# Reading a nanobody interface on a DUF1330 protein

A proline in a helical stretch sits at the heart of this site on a bacterial DUF1330 domain-containing protein. The starting nanobody surrounds it with a threonine and three tyrosines.

Target sequence: MPTLLIFHEVDDVEHWLKSPKREEVFGPLGITVRTFTDPAKSQRVGLIAEVPDLDAFQRVMASAEAAEAMKYDGVRPDTILMLVEP

Starting nanobody: EVQLVESGGGLVQPGRSLTLSCAASGFTFSSYTMGWYRQAPGKQRELVAAIYNTYPYEADSVKGRFTISRDNAKNSIYLQMNSLRPEDTALYYCAAKVFMRIPFYWGQGTQVTVSS

Predicted starting complex, target first:
């Protein structure tokens, strides 16, 4: 089962931490996530995600639901970086 | 092969408007984050605006003046630049990022010059 490292910036870290959107979008796919913040209190955040089906993940991330979740969460779409465990 | 072709740059007076266009080919357009970056002489390339599906983001320095939009039927993004200022003078690049892959694709750039 692939593990992803995901990094991006957000407008408001506290708002992002409290958001239900990650569970709403990822939960139905069986994806679990752990969230990380920058100890220097920057806008950078991170996730470790366990993704059972990478193709399903790709499809949902291309959906309007994911775009609305990113907007709600204040994600800077230009800053998203994803890495996959080999 | 991914190709990004910018157009619409030019010389304009302060306070005027321009619309930049970027035509994309060689990939499934709707899956990509697209954006506009600019580089002034002697400065680093900086984000101007990005759009993910229907979610636009404009940088603070241009918010309220510049608007990014996307037309999936034409495989194109646009940058409407209003109330142009001399500090907006730069080479403007179209960029595309594939969400699950990290190659960042660039166009060749279109020059915008704002001066009297």
């Amino acid at each position: 089962m692939p593990t992803l490292l995901i990094f991006h910036e957000v407008d408001d870290v506290e708002h992002w931490l409290k958001s239900p959107k990650r569970e709403e979008v990822f939960g139905p796919l069986g994806i679990t996530v752990r969230t990380f913040t920058d100890p220097a209190k920057s806008q950078r955040v991170g996730l470790i995600a366990e993704v059972p089906d990478l193709d399903a993940f790709q499809r949902v991330m291309a959906s309007a639901e994911a775009a609305e979740a990113m907007k709600y969460d204040g994600v800077r779409p230009d800053t998203i970086l994803m890495l996959v465990e080999p | 092969e991914v190709q990004l072709v910018e157009s619409g740059g030019g010389l304009v007076q302060p306070g005027r408007s321009l619309t930049l266009s970027c035509a994309a080919s060689g990939f499934t357009f709707s899956s990509y984050t697209m954006g506009w970056y600019r580089q002034a002489p002697g400065k680093q390339r900086e984000l101007v605006a990005a759009i993910y599906n229907t979610y636009p983001y404009e940088a603070d320095s241009v918010k309220g003046r510049f608007t990014i939009s996307r037309d999936n039927a034409k495989n194109s993004i646009y940058l409407q630049m209003n109330s142009l200022r001399p500090e907006d003078t730069a080479l403007y690049y179209c960029a595309a990022k594939v969400f699950m892959r990290i190659p960042f694709y660039w166009g060749q750039g279109t020059q915008v010059t704002v001066s009297s």

Nothing here is measured in a lab: the structures and the effect of every change are computed predictions. Each trial alters the template, the best design so far, and is compared with it. Numbering runs sequentially along each chain, not by an antibody scheme.

## Across the three CDR loops

Q: What do Tyr32Leu in CDR1 and Ile102Arg in CDR3 do together?

A: Predicted affinity rises, and both changes enter the template. Leu32 reaches target Met82, whereas the tyrosine has no steady partner. Ile102 rests on target Leu81, while Arg102 only grazes Leu81 and Leu83. The trial does not separate their effects.

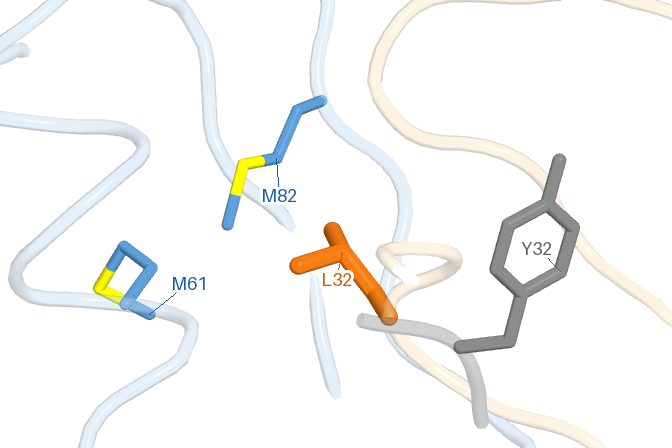
Tyr32Leu near target Met61 and Met82, with the old side chain gray, the new one orange and target residues blue. Throughout, dashed lines are the polar contacts of just the one model drawn; only those that persist from model to model count as bonds in the text.

Q: How does Thr33Ile in CDR1 fare with Tyr55Gln in CDR2?

A: The calculation strongly disfavors the pair, and the template stands. Binder Thr33 hydrogen-bonds to the backbone of target Pro77. Binder Tyr55 bonds to the target's Val75 backbone and lies across Ala67, Met70, Lys71, Val75 and Pro77. The variant cannot be placed reliably, so its contacts are unknown.

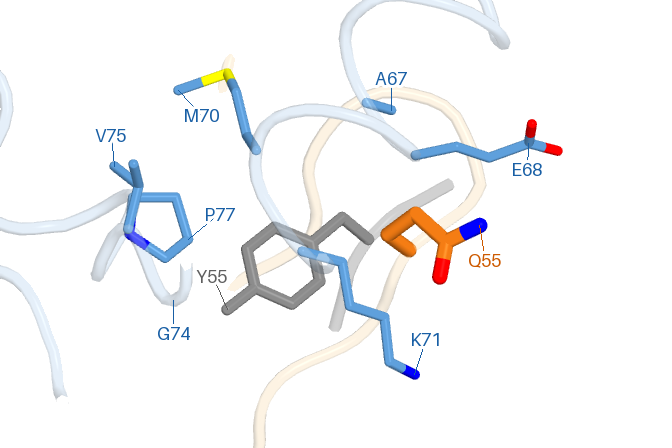
Tyr55Gln among target Ala67, Met70, Lys71, Val75 and Pro77.

Q: What about Tyr52Trp in CDR2 with Lys97Tyr in CDR3?

A: This is a predicted loss, and neither change is kept. Binder Tyr52 bonds to the target's Met61 backbone amid Ala67, Met70 and Ile80, and binder Lys97 bonds to the Ile80 backbone. Bulkier rings may disrupt these bonds, but the variant's position is uncertain.

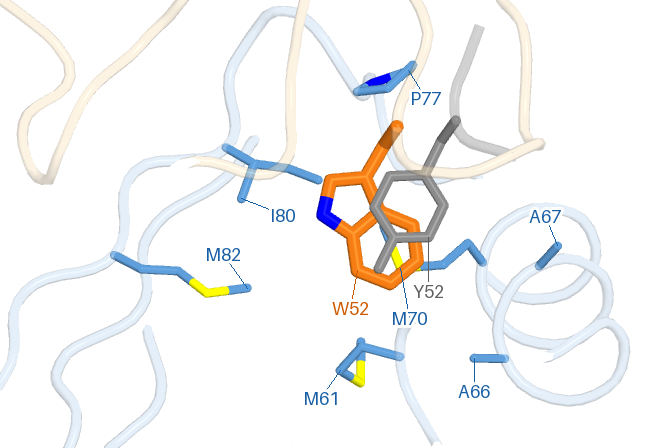
Tyr52Trp near target Met61, Ala67, Met70 and Ile80.

Q: What follows from Val98Ser and Met100Trp, both in CDR3?

A: The pair is expected to help and is carried forward. Ser98 brushes target Ile80, where valine makes no lasting contact. Met100 touches target Val84, whereas Trp100 lies against the strand residues Leu4 and Met82, a nonpolar surface that plausibly suits a broad ring.

Binder Phe99 also gains contacts with target Met61 and Ile80 and a backbone-to-backbone hydrogen bond with Met82. Meanwhile binder Tyr52 stops packing against Met61 and Ile80, and binder Ala50 leaves target Asp78.

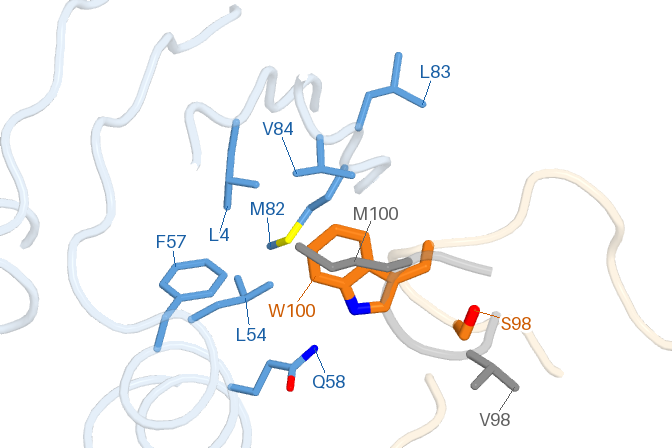
Met100Trp and Val98Ser with target residues including Leu4, Met82, Leu83 and Val84.

## Around target Asp11 and Asp78

Q: Does Glu58Tyr in CDR2 make a difference?

A: Predicted binding is improved, so Tyr58 joins the template. Neither side chain contacts the target steadily. Neighboring binder Tyr57 newly leans on target Asp11, so the effect may be indirect.

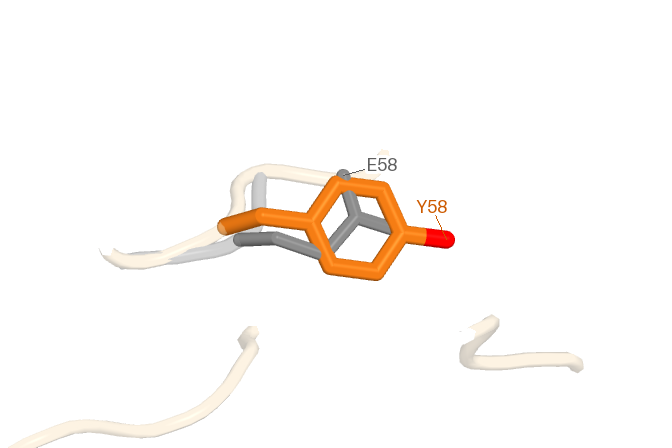
Glu58Tyr, with no target residue close enough to draw.

Q: What happens when Thr33Ile accompanies Tyr57Lys in CDR2?

A: Predicted affinity falls sharply, and both are dropped. Ile33 still touches target Pro77 but has no hydroxyl to bond with its backbone. Binder Tyr57 hydrogen-bonds to target Asp11 and covers Val75, Arg76 and Pro77; lysine forms a salt bridge with Asp11 but keeps only Pro77 of the others. Target Asp78 also loses its contacts with binder positions 33 and 104 and its hydrogen bond to framework Tyr37.

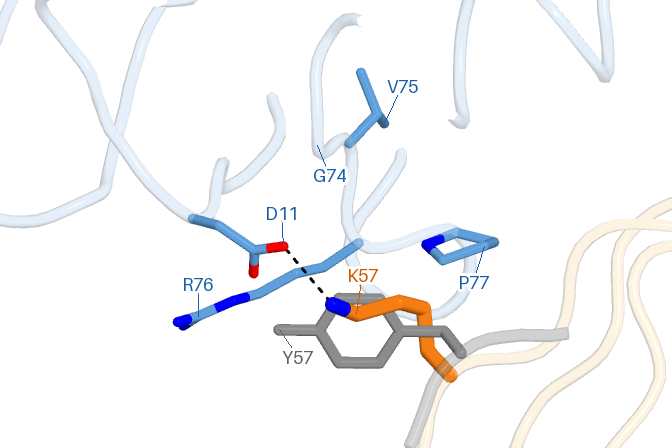
Tyr57Lys beside target Asp11, Val75, Arg76 and Pro77.

Q: How does Phe104His in CDR3 compare?

A: Predicted binding is essentially unchanged, and the template keeps Phe104. The phenyl ring sits against target Asp78, which histidine only skims, suggesting that close packing here matters little.

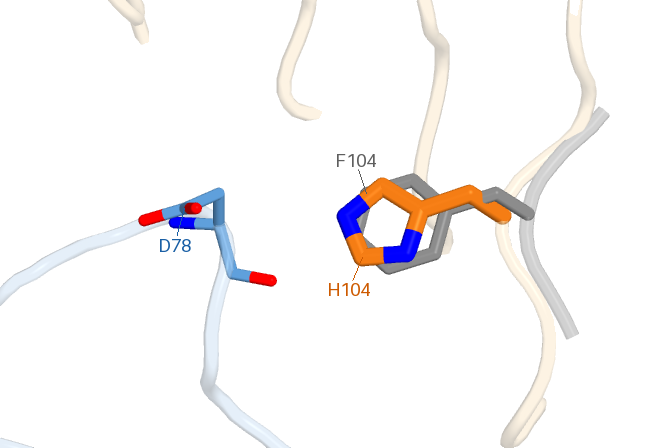
Phe104His next to target Asp78.

## Along the target's helices and strands

Q: What comes of pairing Tyr55Phe with Trp100Glu?

A: A large predicted loss rules the pair out. Phenylalanine lacks the hydroxyl that bonds to target Val75, and glutamate puts a charge where tryptophan meets target Leu4, Met82 and Leu83. Either could be costly, though the variant has no dependable structure to check.

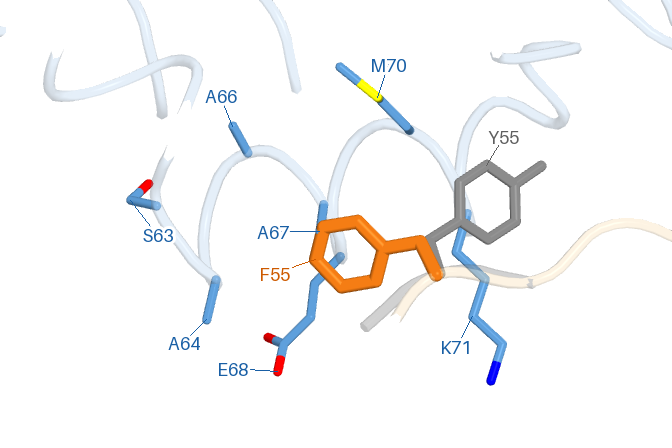
Tyr55Phe, with the variant laid onto the template's pose, near target Ala67, Met70 and Lys71.

Q: What does Thr33His do alone?

A: It is expected to hurt greatly, so Thr33 stays. Threonine fits against target Pro77 and Asp78 while bonding to the proline's backbone. A ring may be too large for that space, although the variant's placement is unresolved.

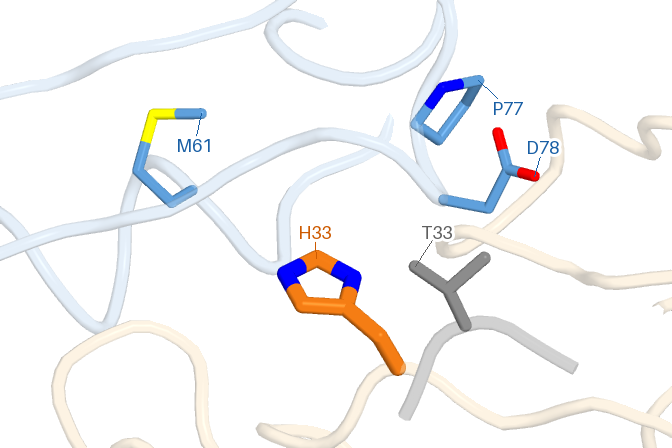
Thr33His near target Met61, Pro77 and Asp78.

Q: And Tyr57Leu together with Trp100Gln?

A: Predicted binding is much reduced, and the template is retained. Leu57 still meets target Arg76 and Pro77 but loses Val75 and the Asp11 bond. Gln100 keeps only a faint touch on target Met82 from tryptophan's broad contact. Binder Tyr37 and Phe104 also let go of target Asp78.

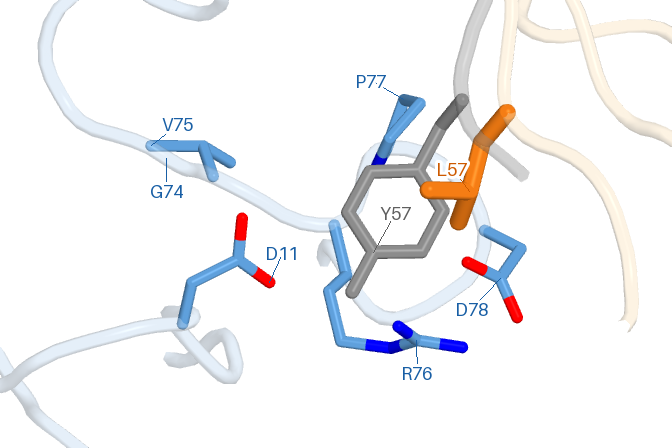
Tyr57Leu with target Asp11, Val75, Arg76, Pro77 and Asp78.

Q: Where does Thr33Gln with Phe99Tyr in CDR3 lead?

A: Predicted affinity falls steeply, and neither change is adopted. Binder Phe99 nestles among target Met70, Ile80 and Met82, where an added hydroxyl may be unwelcome, and glutamine may be too long for threonine's bond to target Pro77. Without a trustworthy pose, both ideas remain guesses.

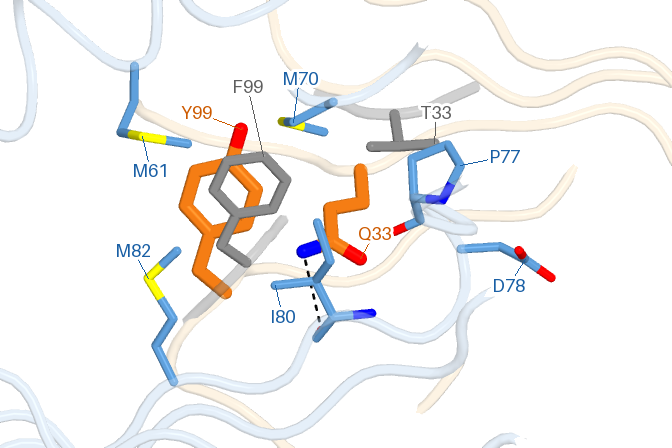
Phe99Tyr and Thr33Gln near target Met70, Pro77, Asp78, Ile80 and Met82.

## The CDR1 and CDR2 face

Q: What is the effect of Tyr57Asn by itself?

A: The calculation disfavors it, and Tyr57 remains. Asparagine loses the bond to target Asp11 and scarcely reaches Arg76, Pro77 and Asp78. Taken with the lysine and leucine variants, this suggests that the position benefits from both a ring and a polar tip.

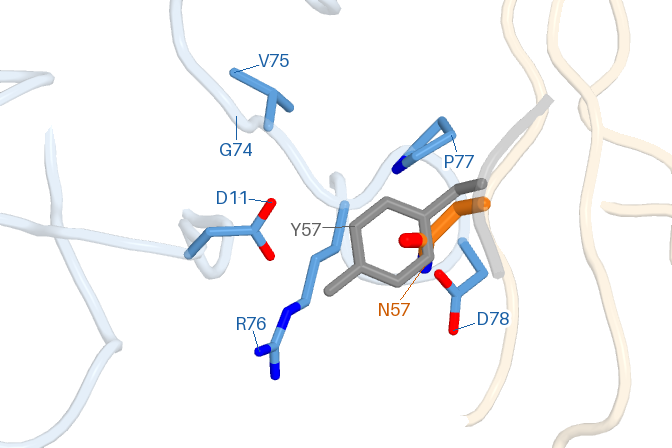
Tyr57Asn beside target Asp11, Arg76, Pro77 and Asp78.

Q: How does Tyr55Phe fare on its own?

A: Predicted binding is reduced, so the template keeps tyrosine. The ring touches the same target residues, but the bond to the Val75 backbone disappears, which points to the hydroxyl as valuable. Binder Trp100 also loses target Leu83.

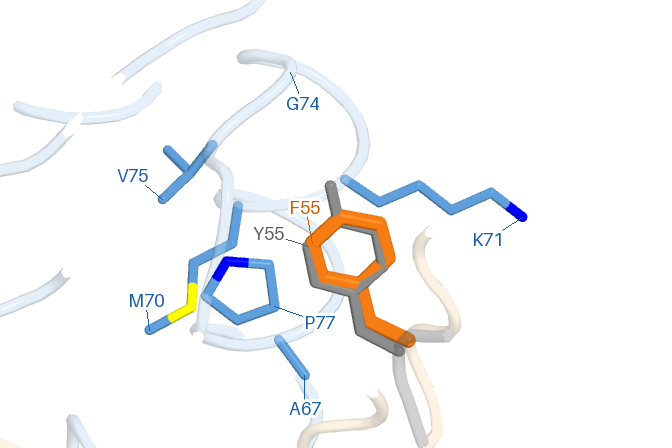
Tyr55Phe among target Ala67, Met70, Lys71, Val75 and Pro77.

Q: What if Leu32Tyr restores the starting residue?

A: The result is a predicted gain, and Tyr32 returns to the template. Neither residue holds a steady target contact in this background, and binder Trp100 loses target Leu4 and Leu83, so the contacts do not explain it. The result cautions against crediting leucine for the first trial.

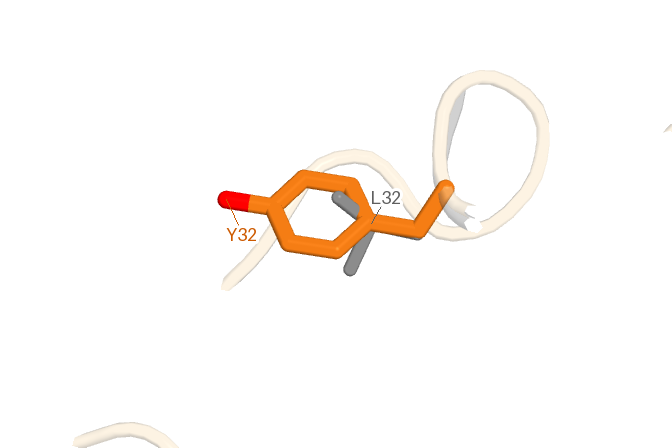
Leu32Tyr, with no target residue near enough to show.

Q: How does Thr33Ser affect the design?

A: It brings a large predicted loss and is set aside. Serine retains a hydroxyl, yet loses the bond to target Pro77 and only brushes Pro77 and Asp78. Threonine's methyl group probably both packs and aims the hydroxyl. Contacts gained elsewhere by binder Tyr52, Lys97 and Trp100 do not compensate.

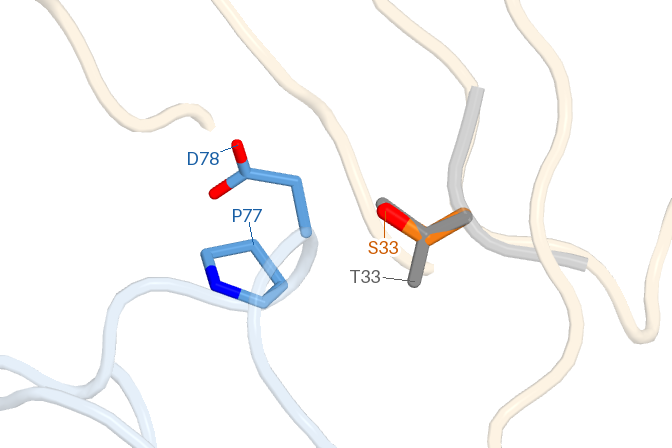
Thr33Ser next to target Pro77 and Asp78.

Q: What happens when Thr54Ile joins Tyr55Phe in CDR2?

A: The pair is expected to hurt and is not kept. Ile54 settles against target Ala64 and Glu68, whereas threonine just grazes Ala67. However, Phe55 again lacks the bond to target Val75, and binder Ala50 loses contact with target Asp78. The added packing apparently cannot offset these losses.

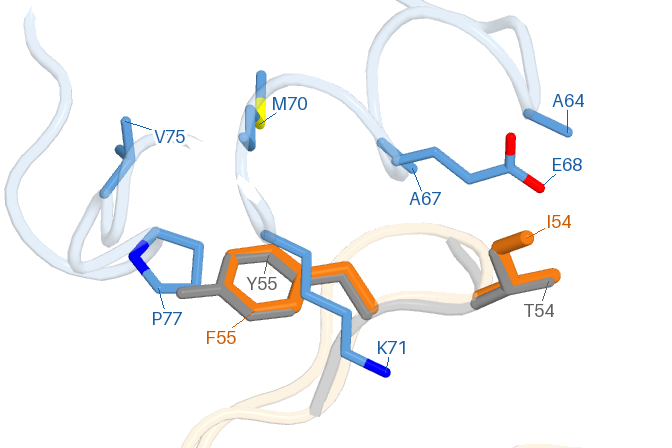
Tyr55Phe and Thr54Ile near target Ala64, Ala67, Glu68, Met70 and Val75.

## The whole interface

The best design carries Glu58Tyr, Val98Ser, Met100Trp and Ile102Arg. Its interface is confidently modelled, and its predicted binding is far better than the start's.

Final nanobody: EVQLVESGGGLVQPGRSLTLSCAASGFTFSSYTMGWYRQAPGKQRELVAAIYNTYPYYADSVKGRFTISRDNAKNSIYLQMNSLRPEDTALYYCAAKSFWRRPFYWGQGTQVTVSS

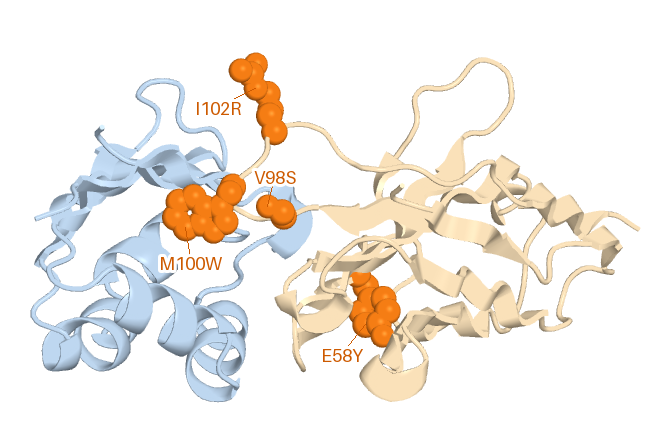
The final complex, with the target pale blue, the binder pale orange and side chains that differ from the start as orange spheres.

The predictions favor a binder that hydrogen-bonds to the target's exposed backbone while packing closely around Pro77. The clearest preferences are threonine at binder position 33, bonding to Pro77, and tyrosines at 55 and 57, reaching target Val75 and Asp11. Binder Tyr52 and Lys97 add backbone bonds, while Phe99 and Trp100 cover the nonpolar patch around target Met82, though these four are tested only in paired changes. Tyrosine is also favored at 32 and 58 without steady contact, and position 104 tolerates histidine.

The predictions disfavor enlarging or trimming Thr33, removing the ring or hydroxyl at 55 or 57, and, judging from paired changes, placing glutamate or glutamine at 100.